Fitting a nanobody to the strands of a sulfur carrier protein

A patch of beta strands offers a binder an awkward mix of chemistry. Exposed backbone needs precisely placed hydrogen bond partners, while the side chains around it range from greasy rings to polar amides. Our target, the molybdopterin synthase sulfur carrier subunit from Planctomycetota, presents such a patch to a 126-residue nanobody. All structures and binding effects here are computed rather than measured, so they may be mistaken.

Target sequence: MIRVEFYGIARARAGVAQVDIEAATLGAAVNLLGQKFPDLASECFQGQQLRSGYLANINGQQFTTDASHQLLDGDNLLILSADAGG

Starting nanobody: QVQLQESGGGLVQAGGSLTLSCAVSGLHLHNNTMGWFRQAPGKEREFVAAIMWFVGVAYYTDSVKGRFTISRDNAKNTVFLQMNSLKPEDTAVYYCAAFKPGAGAWLDDEGYYDYWGQGTQVTVSS

Folding the sequences together gives this model.
């Protein structure tokens, strides 16, 4: 189980601060989140990728946009803006 | 021009507390991660704590979890490190640092930090 936290524009488009999902990779998580939150998908995602201007962060430690990045049970996935609007 | 200025260091007995401050000028912190690192005599500089400025999310090295708290004051453009339950092992020069995040970066790797302060000495006596 992965805790997903949304910040900035992603939070506004998701309409919630956080959600729990099951996903083994960032790409799988982005796909599931896009199905659950269509406004989030249209603004922040393209396929299984984050759009330019957005970053993921794993556990508050590592920034990534790599769709193949592995996610483990108990991970926190933060969805962030990369720019000053952010 | 960017300046990071640490203050608040000093001598304290074991079990005591100190608060370090880092005032930042010349840098728009909204898009930045702020970090604290420390270097004890004869040792490599090591990560202590970092905070993603906009979101307020903090990350700590294991040896300080539960004892140290990083925070920021948006109005003063200042980051803080509250250090409680200090141990002699915490004796070091403490450095404030900043970088703008990008994919592949790690908050606990000093190699990603672009701006550094001059350091402030913390000495914990037994």
């Amino acid at each position: 189980m992965i805790r997903v936290e949304f910040y900035g524009i992603a939070r506004a488009r998701a309409g919630v601060a956080q959600v729990d999902i099951e996903a083994a990779t960032l790409g799988a998580a982005v796909n599931l989140l896009g199905q659950k939150f269509p406004d989030l998908a249209s603004e922040c995602f393209q396929g299984q990728q984050l759009r330019s201007g957005y970053l993921a962060n794993i556990n508050g430690q590592q920034f990534t946009t790599d769709a193949s990045h592995q996610l483990l049970d108990g991970d926190n996935l933060l969805i962030l803006s990369a720019d000053a609007g952010g | 021009q960017v300046q990071l200025q640490e203050s608040g260091g000093g001598l304290v007995q074991a079990g005591g507390s100190l608060t370090l401050s880092c005032a930042v000028s010349g840098l728009h912190l909204h898009n930045n991660t702020m970090g604290w690192f420390r270097q004890a005599p004869g040792k490599e500089r090591e990560f202590v704590a970092a905070i993603m400025w906009f979101v307020g999310v903090a990350y700590y090295t294991d040896s300080v979890k539960g004892r140290f708290t990083i925070s920021r004051d948006n109005a003063k453009n200042t980051v803080f490190l509250q250090m409680n339950s200090l141990k002699p092992e915490d004796t070091a020069v403490y450095y404030c640092a900043a970088f703008k995040p990008g994919a592949g970066a790690w908050l606990d790797d000093e190699g990603y930090y672009d701006y550094w302060g001059q350091g402030t000495q913390v000495t914990v006596s037994s």

Numbering runs sequentially along each chain, without an antibody scheme. At the start, the nanobody's CDR3 loop pairs backbone to backbone with target Q61 and F63. CDR2 covers target Y7, L78 and L80 and reaches across to G60, Q61 and F63, while CDR1 meets target D83. Swaps are always in the nanobody, and each mutant is compared with its parent, the best design so far.

With N31→D/L107→F, predicted affinity decreases sharply. In the parent, N31 in CDR1 rests against target D83, and L107 in CDR3 lies over target G60, Q61 and F63. The mutant has no reliable pose. An acid beside D83 could be repelled, and a rigid ring could crowd the paired strands, but the two effects can't be separated.

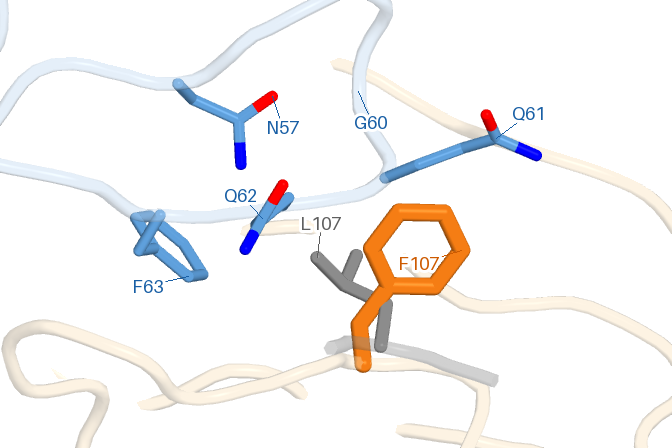
L107→F near target G60, Q61 and F63, with the old side chain gray, the new one orange and target residues blue. Dashes in these pictures mark polar contacts in a single prediction; only those that persist from model to model count as bonds in the text.

V55→I in CDR2 leaves computed binding about level. Valine touches target Y7 and L80, and isoleucine keeps only Y7. The extra carbon appears to be tolerated without adding anything, so the parent stays.

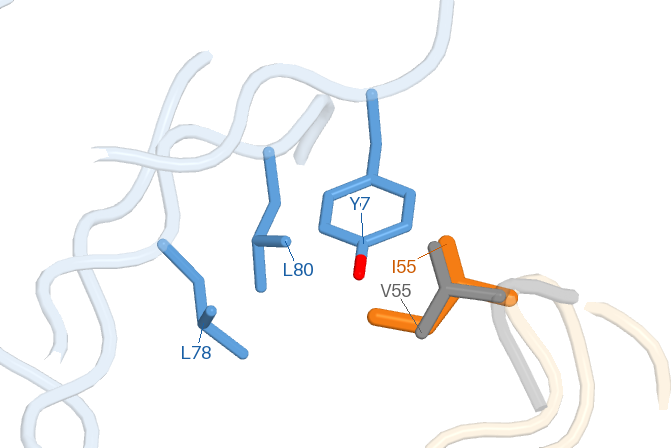
V55→I beside target Y7, L78 and L80.

V55→L scores far below the parent. Valine's fit against target Y7 and L80 gives way to a complex that can't be placed with confidence. Leucine and isoleucine are isomers, so shape is the likely issue: leucine branches one carbon farther from the backbone, where there may be less room.

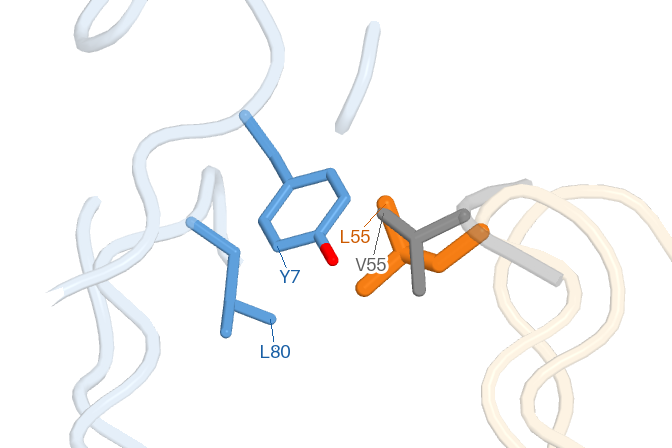
V55→L with target Y7 and L80.

H30→S/G102→S is predicted to improve binding. Position 30 in CDR1 only grazes target A84, and position 102 in CDR3 grazes target L55 and F63, both before and after. Elsewhere, nanobody F99 now settles against target F63. The loops may have shifted a little, though the swapped residues' own contacts don't explain the gain. This mutant becomes the parent.

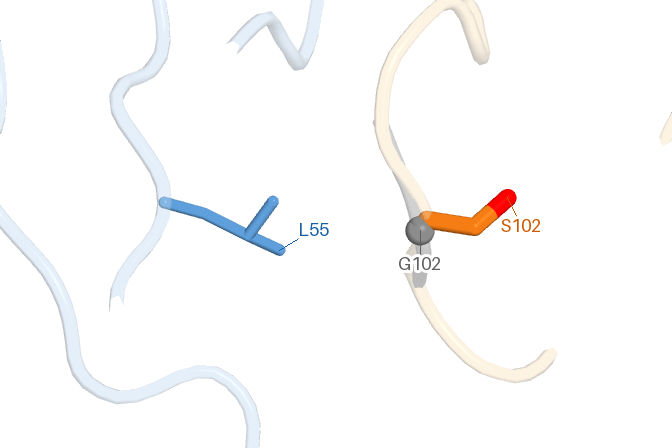
G102→S next to target L55.

For V55→F/V57→F, computed binding goes down steeply. These CDR2 valines both touch target Y7, with V57 also on L78, and no dependable pose survives their replacement. Two rings are probably too bulky here. Phenylalanine also branches where leucine does, which fits the earlier result at 55.

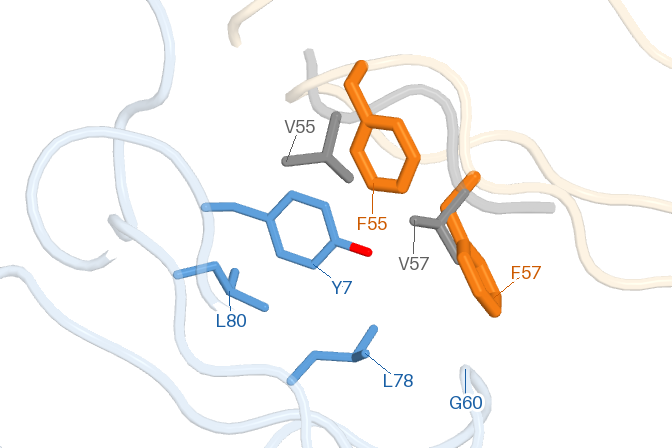
V55→F/V57→F among target Y7, G60, L78 and L80.

W106→R in CDR3 increases predicted affinity. Tryptophan lies against target Q61 and Q62, and arginine keeps those contacts while adding a hydrogen bond to Q62. A long side chain with a hydrogen-bonding tip plausibly suits these glutamines better than a broad, mostly nonpolar ring. The arginine is carried forward.

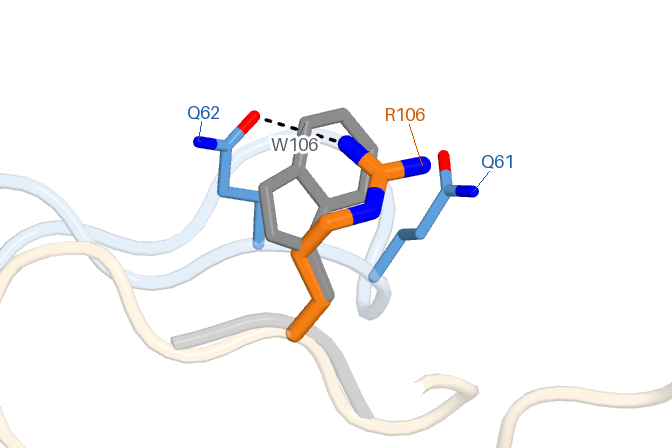
W106→R alongside target Q61 and Q62.

V55→M/L107→M scores about the same as the parent. M55 keeps target Y7 and also reaches L80. M107 matches leucine, touching target Q61 and F63 and holding the backbone bond to Q61. Flexible, unbranched methionine seems able to adapt to both places, but neither swap is kept.

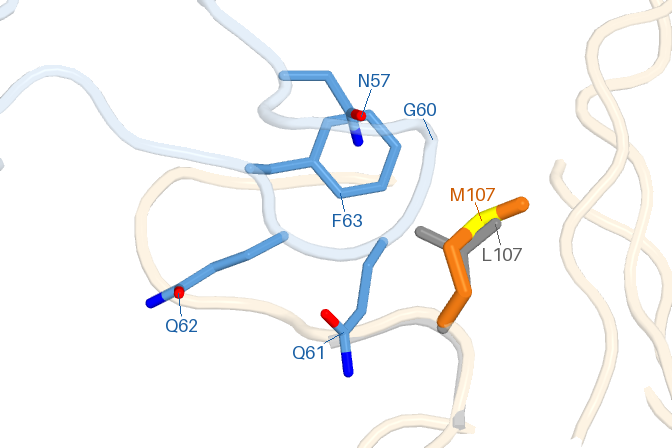
L107→M near target N57 and the stretch from G60 to F63.

T33→I/A105→N is predicted to impair binding. In CDR1, isoleucine makes firm contact with target F63, which threonine only brushed. In CDR3, N105 retains alanine's backbone bond to the same residue. Nanobody A103 gains target T64, but F99 loses F63. The isoleucine may simply displace a useful neighbor, though the asparagine could also be responsible.

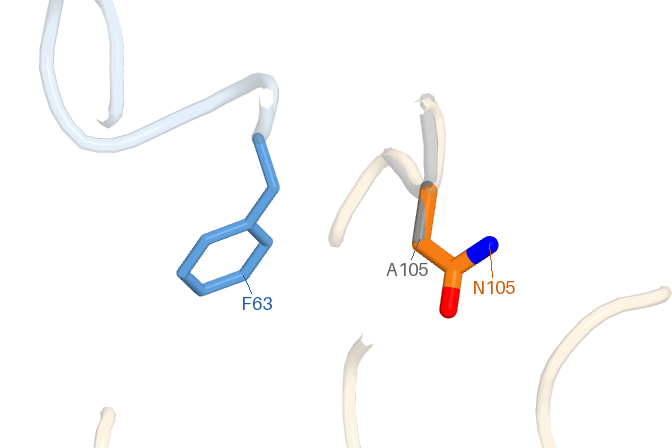
A105→N beside target F63.

Y59→W/S102→T scores below the parent. Tryptophan in CDR2 still covers target G60 and Q61 but lacks tyrosine's hydrogen bond to Q61. Threonine at 102 stays as marginal to target L55 and F63 as serine was. The larger ring, the lost bond or the added branch in CDR3 could each carry a cost.

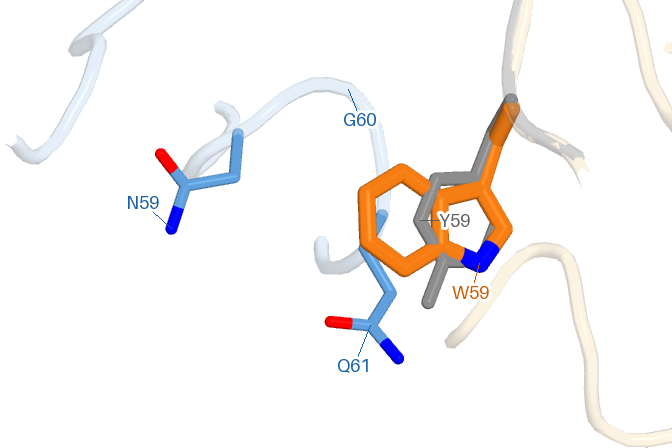
Y59→W with target N59, G60 and Q61.

S30→T makes no real difference to predicted affinity. In the current parent, this CDR1 serine hydrogen bonds to the backbone of target G85, whereas threonine merely skims A84. That bond, out on the target's tail, is apparently worth little. Serine stays.

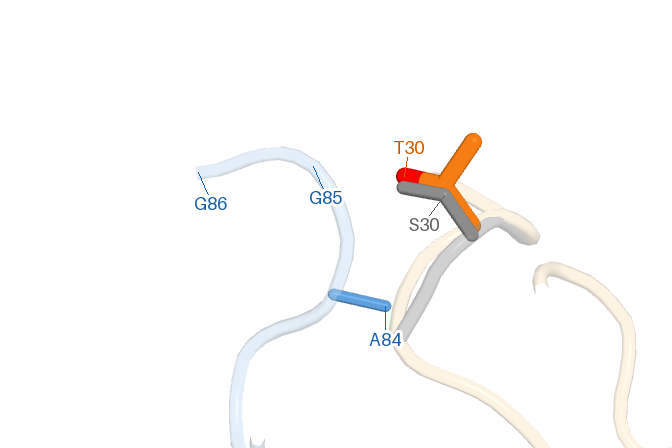
S30→T near target A84, G85 and G86.

After N31→M/F99→D, computed binding goes down a long way. The parent's N31 now hydrogen bonds to the backbone of target A84, and F99 in CDR3 leans on target F63. The mutant yields no trustworthy pose. Methionine can't supply the amide's bond, and aspartate puts a charge against an aromatic ring, so either swap could do the damage.

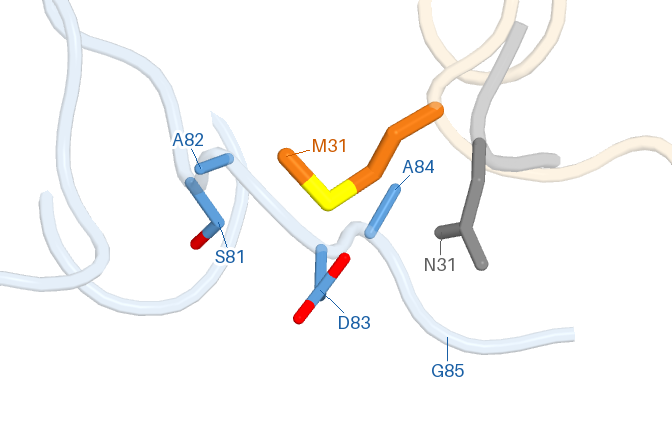
N31→M overlaid on the parent's pose, with target S81 through G85.

N31→L/R106→D lowers predicted affinity greatly. Leucine gives up the bond to target A84 and finds no lasting contact. Aspartate still touches target Q62 but loses arginine's hydrogen bond to it and the contact with Q61, perhaps because it is too short. Nanobody A103 picks up target T64, which evidently doesn't compensate.

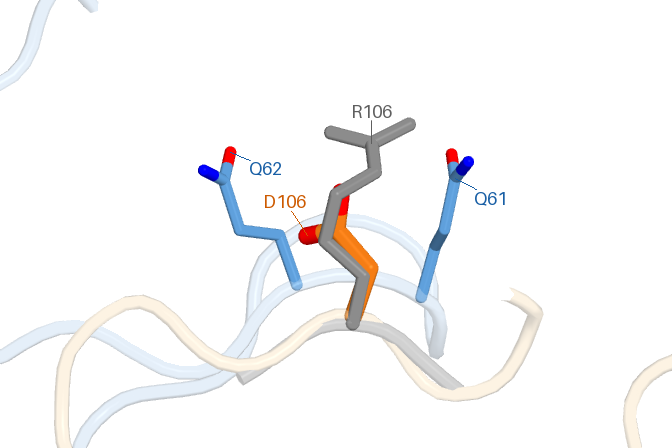
R106→D beside target Q61 and Q62.

With V55→I/P101→M, computed binding goes up. I55 touches target Y7 just as valine does. In CDR3, methionine keeps proline's contact with target F63 and extends to L80, while nanobody K100 loses a salt bridge to target D83. Covering more hydrophobic surface may outweigh that loss. V55→I was neutral in an earlier parent, which suggests the methionine, though it is never tested alone. Both swaps enter the parent.

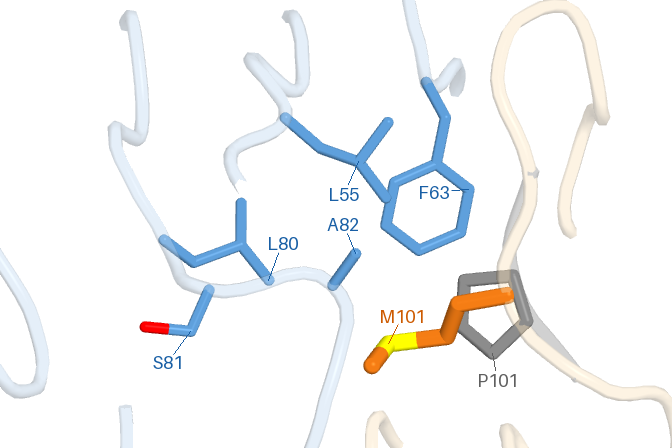
P101→M among target L55, F63, L80, S81 and A82.

S102→R/L107→V scores above the parent. Arginine, like serine, hardly meets target L55 and F63. Valine keeps the contact and backbone bond with target Q61 but gives up leucine's reach to G60 and F63. Valine favors strand conformations and might steady the pairing, but the contacts alone don't account for the gain. Both CDR3 swaps are kept.

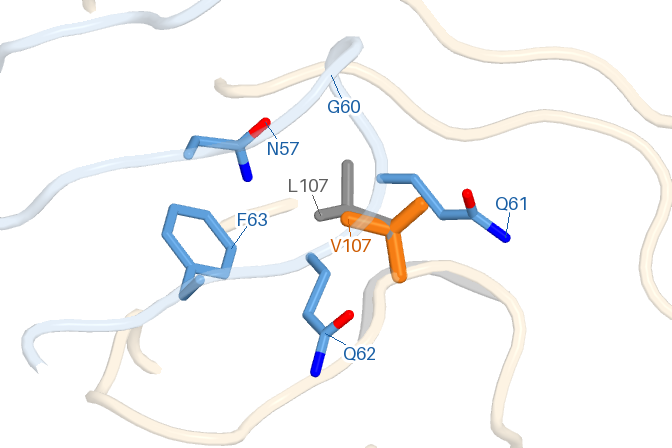
L107→V near target N57, G60, Q61, Q62 and F63.

D108→E in CDR3 leaves predicted affinity essentially unchanged. Either acid touches target Q61 and hydrogen bonds to it, although nanobody R106 slips off Q61 in the mutant. The longer acid seems to do the same job, and aspartate remains.

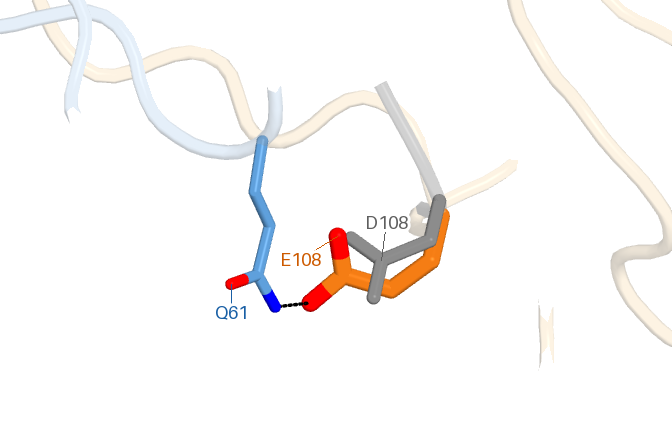
D108→E with target Q61.

Y59→F/R106→Y scores level with the parent. F59 still covers target G60 and Q61, without the hydrogen bond to Q61. Y106 reproduces arginine's contacts with target Q61 and Q62, including the bond to Q62. Unless the swaps offset each other, the hydroxyl at 59 is dispensable and 106 needs no positive charge. The parent is retained.

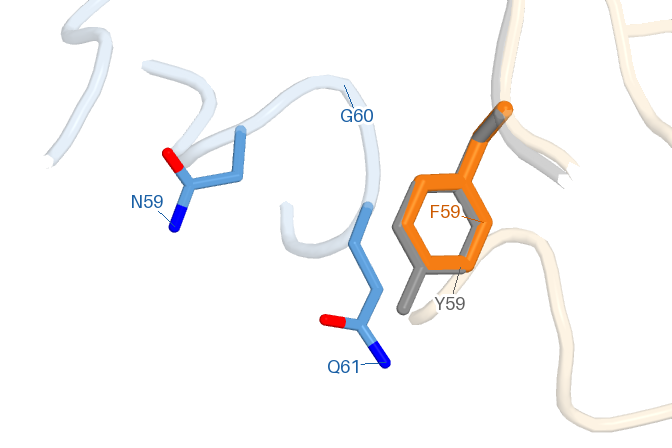
Y59→F beside target N59, G60 and Q61.

The best design overall carries H30→S/V55→I/P101→M/G102→R/W106→R/L107→V. It has a confidently modelled interface, and its predicted affinity is far above that of the starting nanobody.

Final nanobody: QVQLQESGGGLVQAGGSLTLSCAVSGLHLSNNTMGWFRQAPGKEREFVAAIMWFIGVAYYTDSVKGRFTISRDNAKNTVFLQMNSLKPEDTAVYYCAAFKMRAGARVDDEGYYDYWGQGTQVTVSS

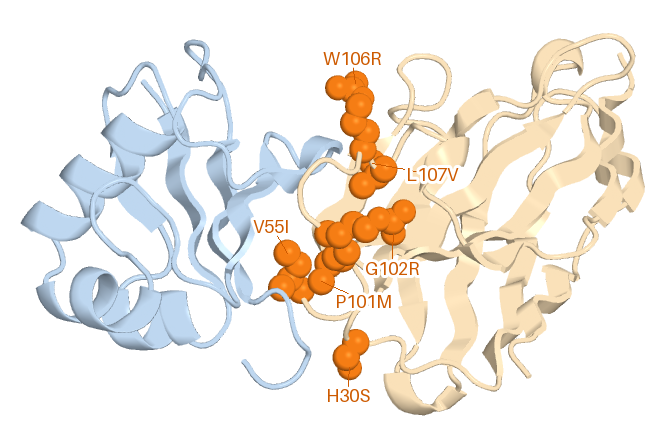
The whole final complex, with the target pale blue, the nanobody pale orange and the side chains that differ from the start as orange spheres.

For this target, the predictions favor a CDR3 that pairs its backbone with the strand, using nanobody G104 and A105 against target F63 and position 107 against target Q61. Around target F63 they favor hydrophobic cover from nanobody M52, F99 and M101, the last also reaching target L80. The target's glutamines suit polar partners: a long hydrogen-bonding side chain at nanobody 106, such as arginine or tyrosine, and an acid at 108, with tyrosine or phenylalanine lying alongside at 59. Against target Y7 and L78, the favored choices are valine, isoleucine or methionine at nanobody 55 and valine at 57. Position 107 likewise accepts a nonaromatic hydrophobic residue, with valine in the best design.

The clearest thing to avoid is leucine at nanobody 55. Phenylalanine at 55, 57 or 107, aspartate at 99 or 106, and every tested replacement of N31 also come with large predicted losses. Those swaps appear only in pairs, so the blame is uncertain, but the predictions favor leaving them out and keeping the asparagine that bonds to the backbone of target A84.